# Designing a minibinder for a Caenogastropoda cystatin domain-containing protein

Target: MTYFWFATLACVLMSTTALPRQAPGSFHPIPSDDPHLQPSVNFAAASVNQRCNCLFCQTLVAVTNASEKIVSGAVYAFSMSLQESDKCRYSQCTTNVSSSDCPPNPKAEAYWCDATVLAKPWTSIPYVIQELSCWQ

Starting binder: EEEEEEEKEKLKKKARKLVKKLKKLAKKNKNVKFKFKYLKETDEYAIIFTPKGKKFIYAGDPSDIKFLKRFVKVLKKLIKEVEKN

The predicted pose of the binder on its target:
Amino acid sequence: MTYFWFATLACVLMSTTALPRQAPGSFHPIPSDDPHLQPSVNFAAASVNQRCNCLFCQTLVAVTNASEKIVSGAVYAFSMSLQESDKCRYSQCTTNVSSSDCPPNPKAEAYWCDATVLAKPWTSIPYVIQELSCWQ
Amino acid sequence: EEEEEEEKEKLKKKARKLVKKLKKLAKKNKNVKFKFKYLKETDEYAIIFTPKGKKFIYAGDPSDIKFLKRFVKVLKKLIKEVEKN
């Protein structure tokens, strides 16, 4: 008799969770895989490994809730999780190591971290931990 | 600016007193481990606190007065937690 068309409104998915970009000096959300974020995430993960007194590396597993504040550089705020790798001893994780070399053990207890990193890559001290809080 | 530097020094003195207190409490309680470090290379305060075999790591920049205020609050919270045990 009559044929009903199903119209899919696919265009709405991207607009409802995004915060508008605001004045300089306030935090705004960024993608967790933003290439400008990655050096600050790597620095924070290395900082956990330098401070945890662990026998084995804690390998970065996830980054969430990333935001950026533009200053004379950038401040990145994000959450991350790390899990122990039984393939890599602590001496291997004070530098950047890949998760393929140091795979996380999914059965190991995780660290859940909140981090704030000041990034001024053009300076002699390009990354500074402003705050790092991790719990198991 | 000069007043902020005075407040930072007062907060650093307060933090050192709280660190000493928490170290004493942790020595008396075998279920708790506590370590404080000043990392001269990166100008950083760092603590490790292990209340029941699970680690809490807290670190940041002591030149930042907002961090110093939070660091003092964290130490007070940890002292209360150990005293309840």
């Amino acid at each position: 008799m009559t044929y009903f068309w199903f119209a899919t409104l696919a265009c709405v998915l991207m607009s409802t969770t995004a915060l508008p970009r605001q004045a300089p000096g306030s935090f705004h959300p960024i993608p967790s895989d933003d290439p400008h974020l990655q050096p600050s995430v790597n620095f924070a993960a290395a900082s956990v490994n330098q401070r945890c007194n662990c026998l084995f590396c804690q390998t970065l597993v996830a980054v969430t809730n990333a935001s950026e504040k533009i200053v004379s550089g950038a401040v990145y705020a994000f959450s991350m999780s790390l899990q122990e790798s039984d393939k890599c001893r602590y001496s291997q994780c004070t530098t950047n190591v890949s998760s393929s070399d140091c795979p996380p053990n999914p059965k190991a207890e995780a660290y859940w971290c909140d981090a704030t990193v000041l990034a001024k890559p053009w300076t002699s001290i390009p990354y500074v931990i402003q705050e790092l809080s991790c719990w198991q | 600016e000069e007043e902020e530097e005075e407040e930072k020094e007062k907060l650093k003195k307060k933090a050192r007193k709280l660190v000493k207190k928490l170290k004493k409490l942790a020595k008396k309680n075998k279920n708790v481990k506590f370590k404080f470090k000043y990392l001269k290379e990166t100008d950083e305060y760092a603590i490790i606190f292990t209340p029941k075999g699970k680690k809490f790591i807290y670190a940041g920049d002591p030149s930042d007065i907002k961090f110093l205020k939070r660091f003092v609050k964290v130490l007070k919270k940890l002292i209360k937690e150990v005293e309840k045990n």

Every structure and binding outcome here comes from computation, and nothing has been measured.

## The binder's second and third strands

What does E44Q+Y58W do to the starting binder, our first reference? E44, on strand 2, forms a salt bridge with target R51. Y58, on strand 3, hydrogen-bonds to target E131 and lies against target S133.

Prediction: The variant is expected to be a much weaker binder, and it cannot be placed reliably on the target. Glutamine lacks the charge and tryptophan the hydroxyl, so either loss could be responsible.

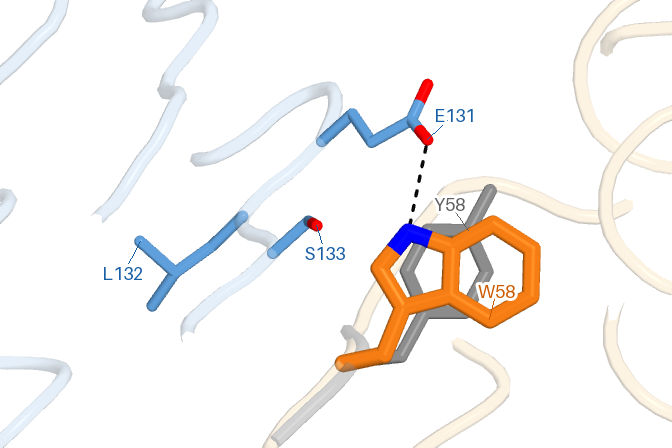
Y58W beside target E131, L132 and S133, with the old side chain gray, the new one orange and target residues blue. These views use one predicted model apiece and draw its polar contacts as dashes; only those that persist from model to model count as bonds in the text.

How does P51Q+I57L fare? P51, on strand 2, has no lasting target contact. I57, on strand 3, touches target C52 and Y111 and pairs its backbone with target C134.

Prediction: A stronger binder is expected, and it becomes the reference. L57 keeps the backbone pairing and now packs against target V48, R51 and C134. Leucine may fit this largely nonpolar patch better, though Q51, still out of contact, could help the fold.

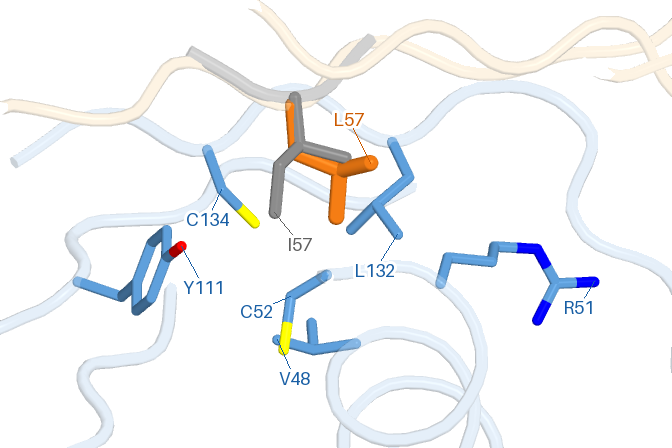
I57L among target V48, R51, C52, Y111 and C134.

What about I48L+A59G? I48, on strand 2, rests against target R51 and C52, while A59, on strand 3, shares backbone hydrogen bonding with target L132.

Prediction: The pair is expected to help and is carried into the reference. L48 retains only target C52, and G59 keeps the backbone pairing. Binder E44 now reaches target I129, and binder L57 adds target C52 and Y111. The chains may settle closer together, but neither mutation can be credited alone.

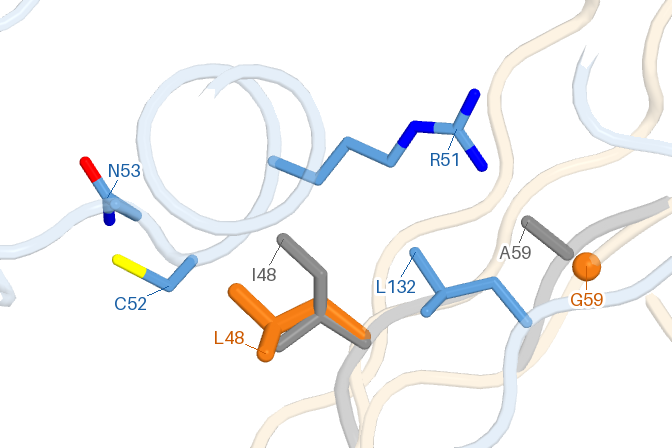
A59G and I48L near target R51, C52, N53 and L132, with the old binder overlaid on the new pose.

What follows from K52N+F56L? K52 lies in a loop without steady target contact, and F56, on strand 3, leans on target W135.

Prediction: This variant is expected to be a weaker binder. L56 loses target W135 and only grazes target S133 and C134. Binder K54 loses its salt bridge to target E109, and binder K55 its hydrogen bonds to target C52 and N53. Removing the aromatic ring plausibly loosens this end of the strand, although the loop mutation may contribute.

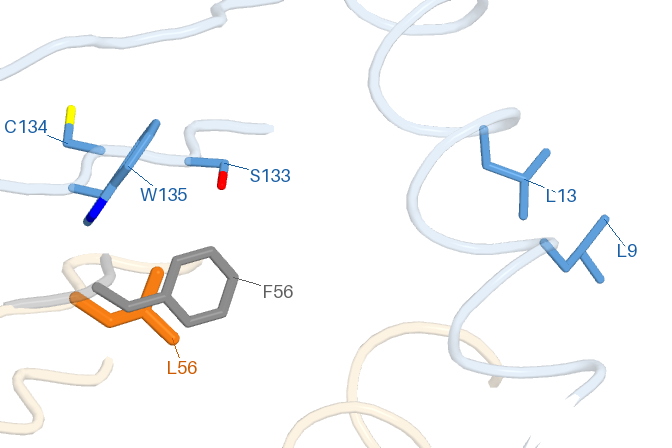
F56L near target S133, C134 and W135.

## The rim and the target's helix

Does E6K+E41D matter? E6, in helix 1, makes no consistent contact, and loop residue E41 just brushes target I125.

Prediction: Binding is expected to stay about the same, so the reference stands. Neither new residue holds on to the target, which suggests both positions are peripheral.

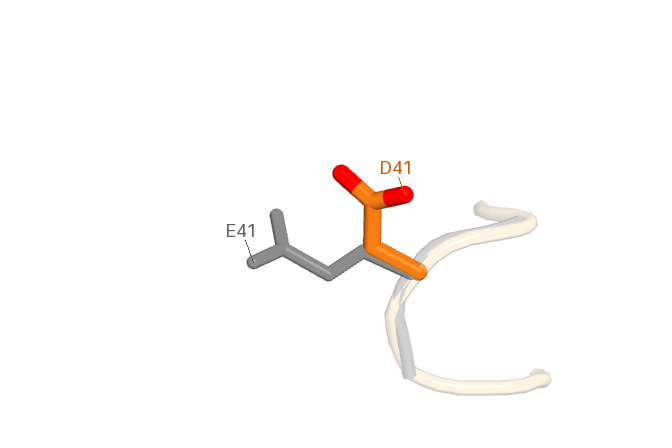
E41D, with no target residue close enough to draw.

What happens with E44V+L48Y, both on strand 2? E44 bridges to target R51 and both touches target I129 and hydrogen-bonds to its backbone. L48 lies against target C52.

Prediction: These mutations are expected to hurt greatly. V44 hardly reaches either partner. Y48 touches target C52 and N53, while binder K55 loses its hydrogen bonds to them. The missing charge, crowding by tyrosine, or both could explain the drop.

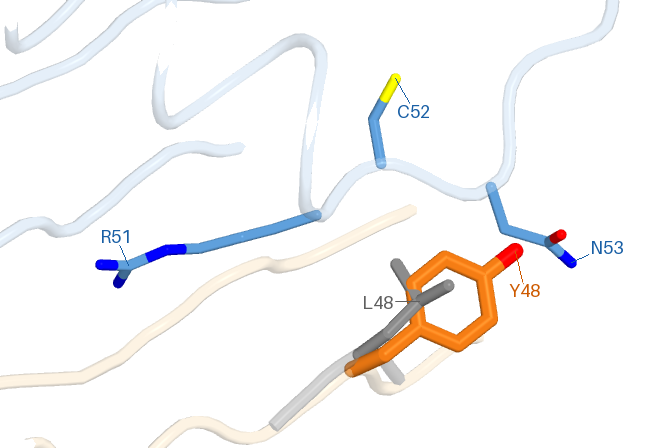
L48Y beside target R51, C52 and N53.

And L48T+D61E? L48 covers target C52, and loop residue D61 pairs its backbone with target Q130.

Prediction: Weaker binding is expected. T48 trades its packing for a hydrogen bond to the backbone of target R51, while E61 keeps its pairing and adds contact with target Q130. The new contacts may not repay the loss of leucine's nonpolar surface.

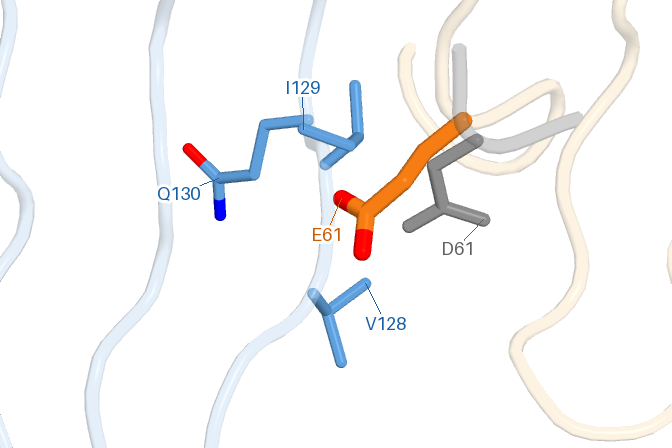
D61E beside target V128, I129 and Q130.

What does V19I+A46V change? V19, in helix 1, has no stable target contact, and A46, on strand 2, skims target R51.

Prediction: Little difference is expected, and neither mutation is kept. I19 stays off the target. V46 packs against target R51, but binder L57 loses its packing with target C52, Y111 and C134, so gain and loss may cancel.

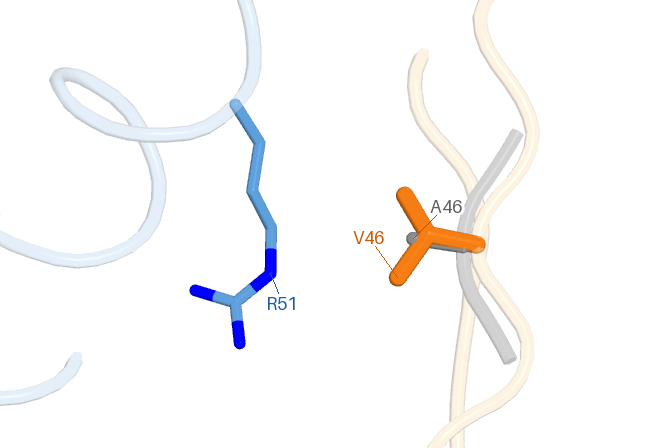
A46V beside target R51.

## Along the target's last strand

How does L39I+G60V compare? L39, on strand 1, lightly touches target R51, and G60, on strand 3, does the same to target I129, Q130 and E131.

Prediction: The variant is expected to bind about as well as the reference, which stays. Both new side chains remain at the margin. Binder D61 and F67 gain contact with target Q130, to no evident benefit.

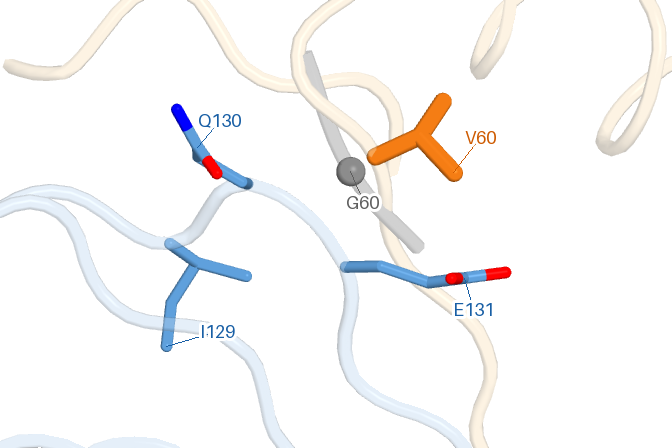
G60V near target I129, Q130 and E131.

What is the effect of G59K+F67Y? G59 pairs with the backbone of target L132, and F67, in helix 2, rests on target E131.

Prediction: A far weaker binder is expected, with no dependable bound arrangement. A long, positive lysine may not fit where alanine and glycine do, near target R51, though the added hydroxyl at position 67 cannot be ruled out.

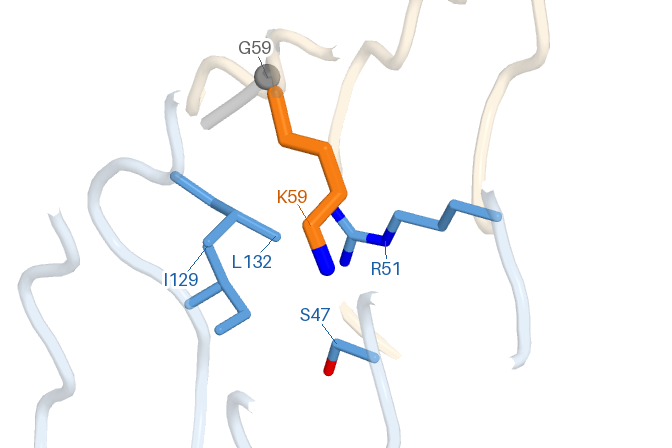
G59K near target S47, R51, I129 and L132, with the variant overlaid on the earlier design's pose.

What comes of K55M+K77Y? K55, on strand 3, hydrogen-bonds to the backbone of target C52 and N53, lies along target Y111 and pairs with target Q136. K77, in helix 2, has no regular contact.

Prediction: The pair is expected to hurt. M55 keeps target Y111 and the backbone pairing but loses the bonds to target C52 and N53, and binder L57 leaves target Y111. Y77 merely grazes target F4. The likely cost is lysine's amino group, which can donate hydrogen bonds to backbone carbonyls.

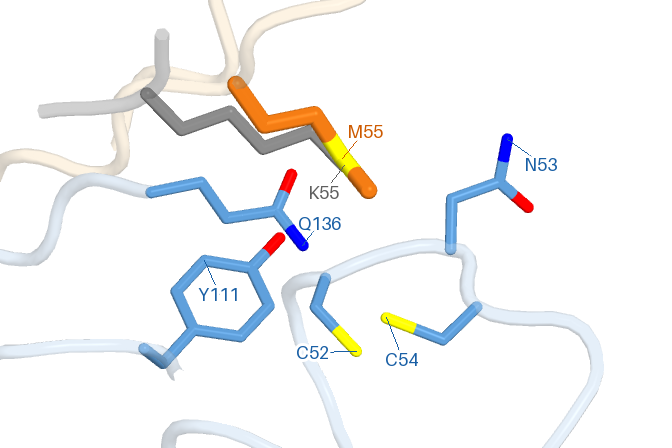
K55M among target C52, N53, C54, Y111 and Q136.

What about K55Y+L57I? K55 links target C52, N53, Y111 and Q136, while L57 nestles among target V48, R51, C52, Y111 and C134.

Prediction: Much weaker binding is expected. Y55 packs against target Y111 and Q136 without the bonds to target C52 and N53, and I57 misses target V48. Both keep their backbone pairing, so the side-chain losses probably add up.

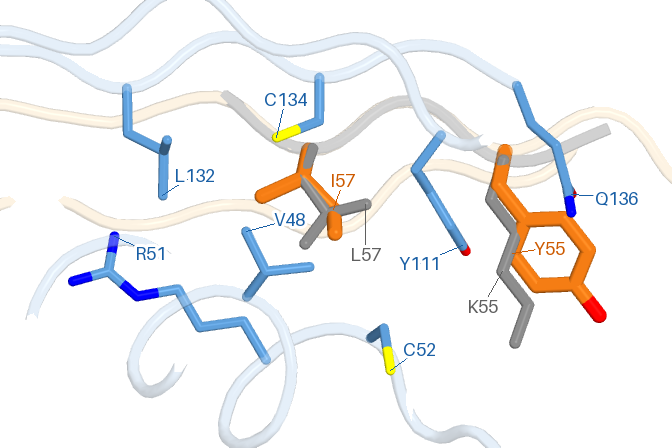
L57I and K55Y near target V48, C52, Y111, C134 and Q136.

How does K55L+F56L do? The lysine bonds to target C52, N53 and Q136 and touches target Y111, and the phenylalanine meets target W135.

Prediction: This is expected to be a weaker binder. L55 retains only target Y111, L56 slips off target W135, and binder K54 loses its salt bridge to target E109. Leucine seems to replace neither the amino group nor the ring.

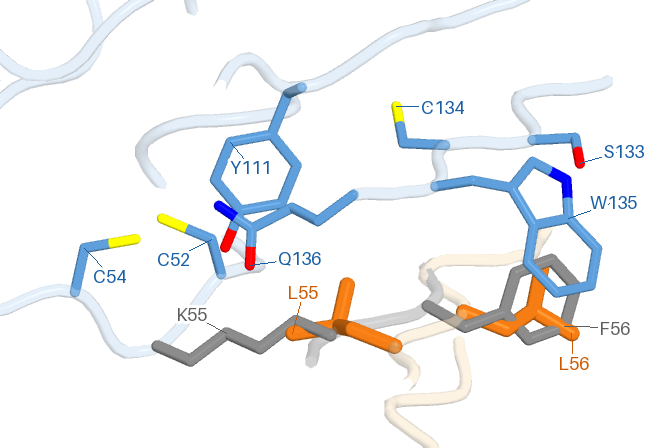
K55L and F56L near target C52, Y111, W135 and Q136.

What if the pair is K55F+F56L, changing the same hydrogen-bonding lysine and the same partner of target W135?

Prediction: It too is expected to hurt. F55 spreads over target Y111, C134, W135 and Q136 but makes none of lysine's hydrogen bonds. L56 has only glancing contacts, and binder K54 again loses its salt bridge. Broader packing apparently cannot compensate.

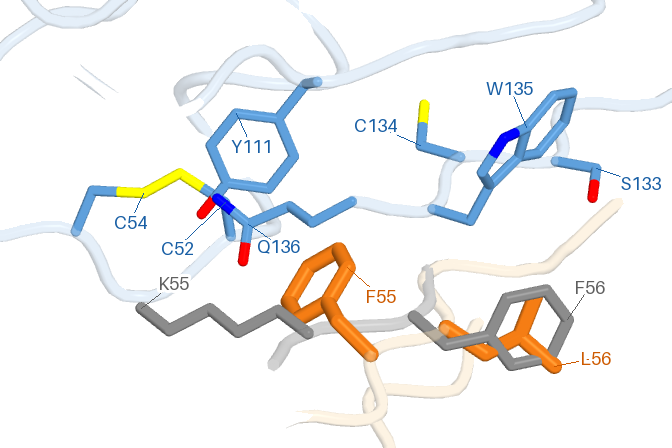
K55F and F56L near target Y111, C134, W135 and Q136.

## Around target R51

What does L39V+L57Y bring? L39 is in faint contact with target R51, and L57 fills the patch formed by target V48, R51, C52, Y111 and C134.

Prediction: The variant is expected to be a much weaker binder. V39 packs against target R51 and binder T42 hydrogen-bonds to it. Y57 keeps its backbone pairing, but its side chain touches only target R51 and L132, suggesting that the ring is too large for leucine's place.

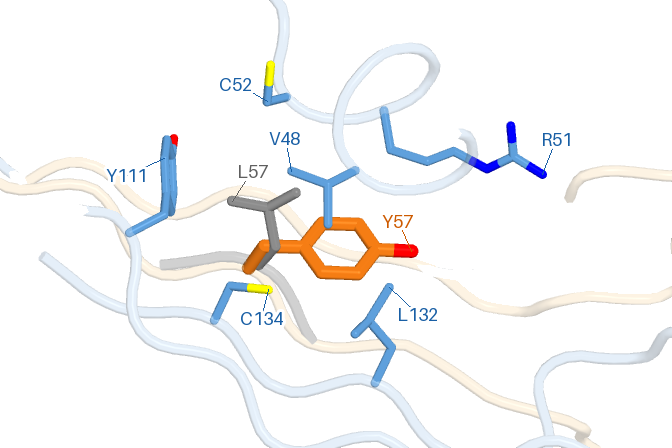
L57Y among target V48, R51, C52, Y111, L132 and C134.

How does E44L+F67L turn out? E44 engages target R51 and I129, and F67 lies against target E131.

Prediction: It is expected to hurt severely. L44 still touches target I129 but loses the salt bridge and hydrogen bond, while L67 contacts target Q130 and E131. The lost carboxylate is the likelier cause, consistent with the other mutations at position 44.

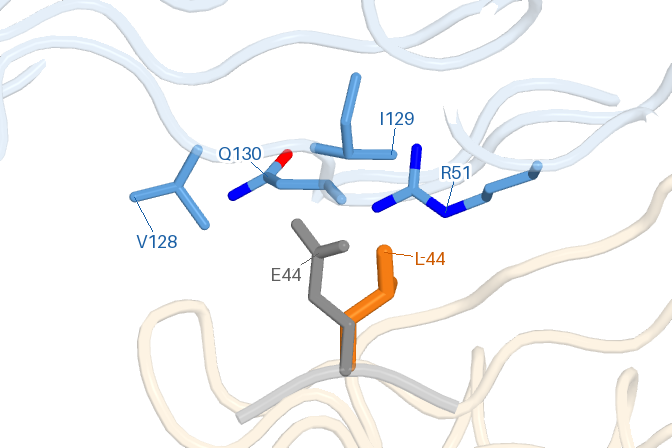
E44L near target R51, V128, I129 and Q130.

What happens with E44K+L57K? E44 offers a negative charge to target R51, and L57 sits in the neighbouring nonpolar patch.

Prediction: A far weaker binder is expected, and its position on the target is uncertain. Both lysines would bring positive charge near target R51, and K57 would probably be partly buried.

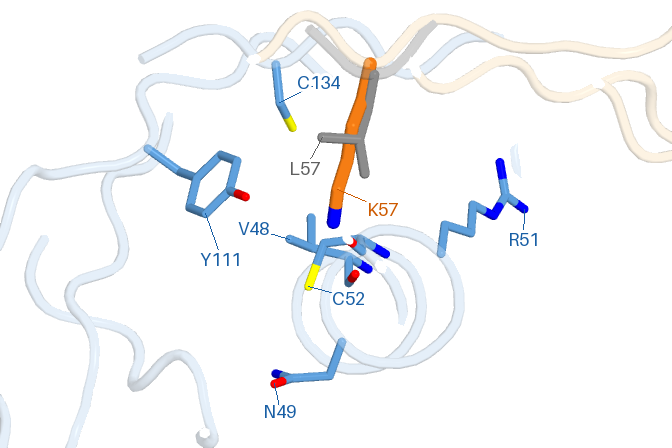
L57K near target V48, R51, C52, Y111 and C134, with the variant overlaid on the earlier design's pose.

## What the target asks of a binder

The best design carries I48L+P51Q+I57L+A59G. It has a confidently modelled interface and is expected to be a much stronger binder than the start.

Final binder: EEEEEEEKEKLKKKARKLVKKLKKLAKKNKNVKFKFKYLKETDEYAILFTQKGKKFLYGGDPSDIKFLKRFVKVLKKLIKEVEKN

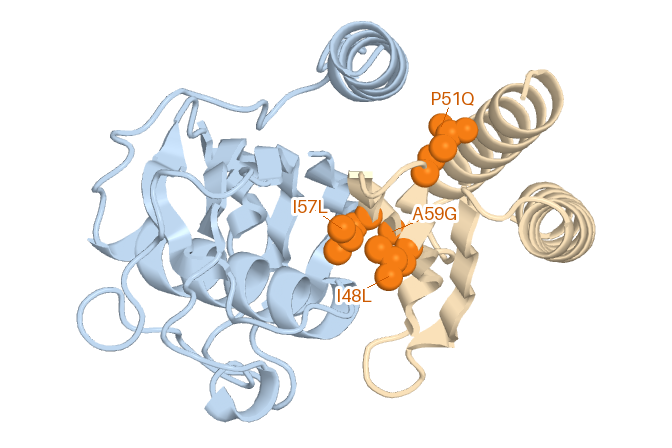
The final complex, with the target pale blue, the binder pale orange and side chains that differ from the start as orange spheres.

The predictions favor a binder strand that pairs with the target's last strand, joining binder positions 55, 57, 59 and 61 to target Q136, C134, L132 and Q130. Because mutations come in pairs, each side-chain preference is an inference.

On the face toward the target's helix, the predictions favor glutamate at 44 for target R51, leucine at 48 for target C52, and lysine at 55 for the backbone of target C52 and N53. They also favor leucine at 57 for the nonpolar patch and a very small residue at 59. Elsewhere, binder F56 meets target W135, binder K54 pairs with target E109, and binder Y58, F67 and R70 surround target E131, although K54 and R70 are never varied.

The predictions argue against removing the negative charge at 44, the amino group at 55 or the ring at 56, and against bulky or charged side chains at 57 and 59. Extra contacts at the rim bring no expected gain.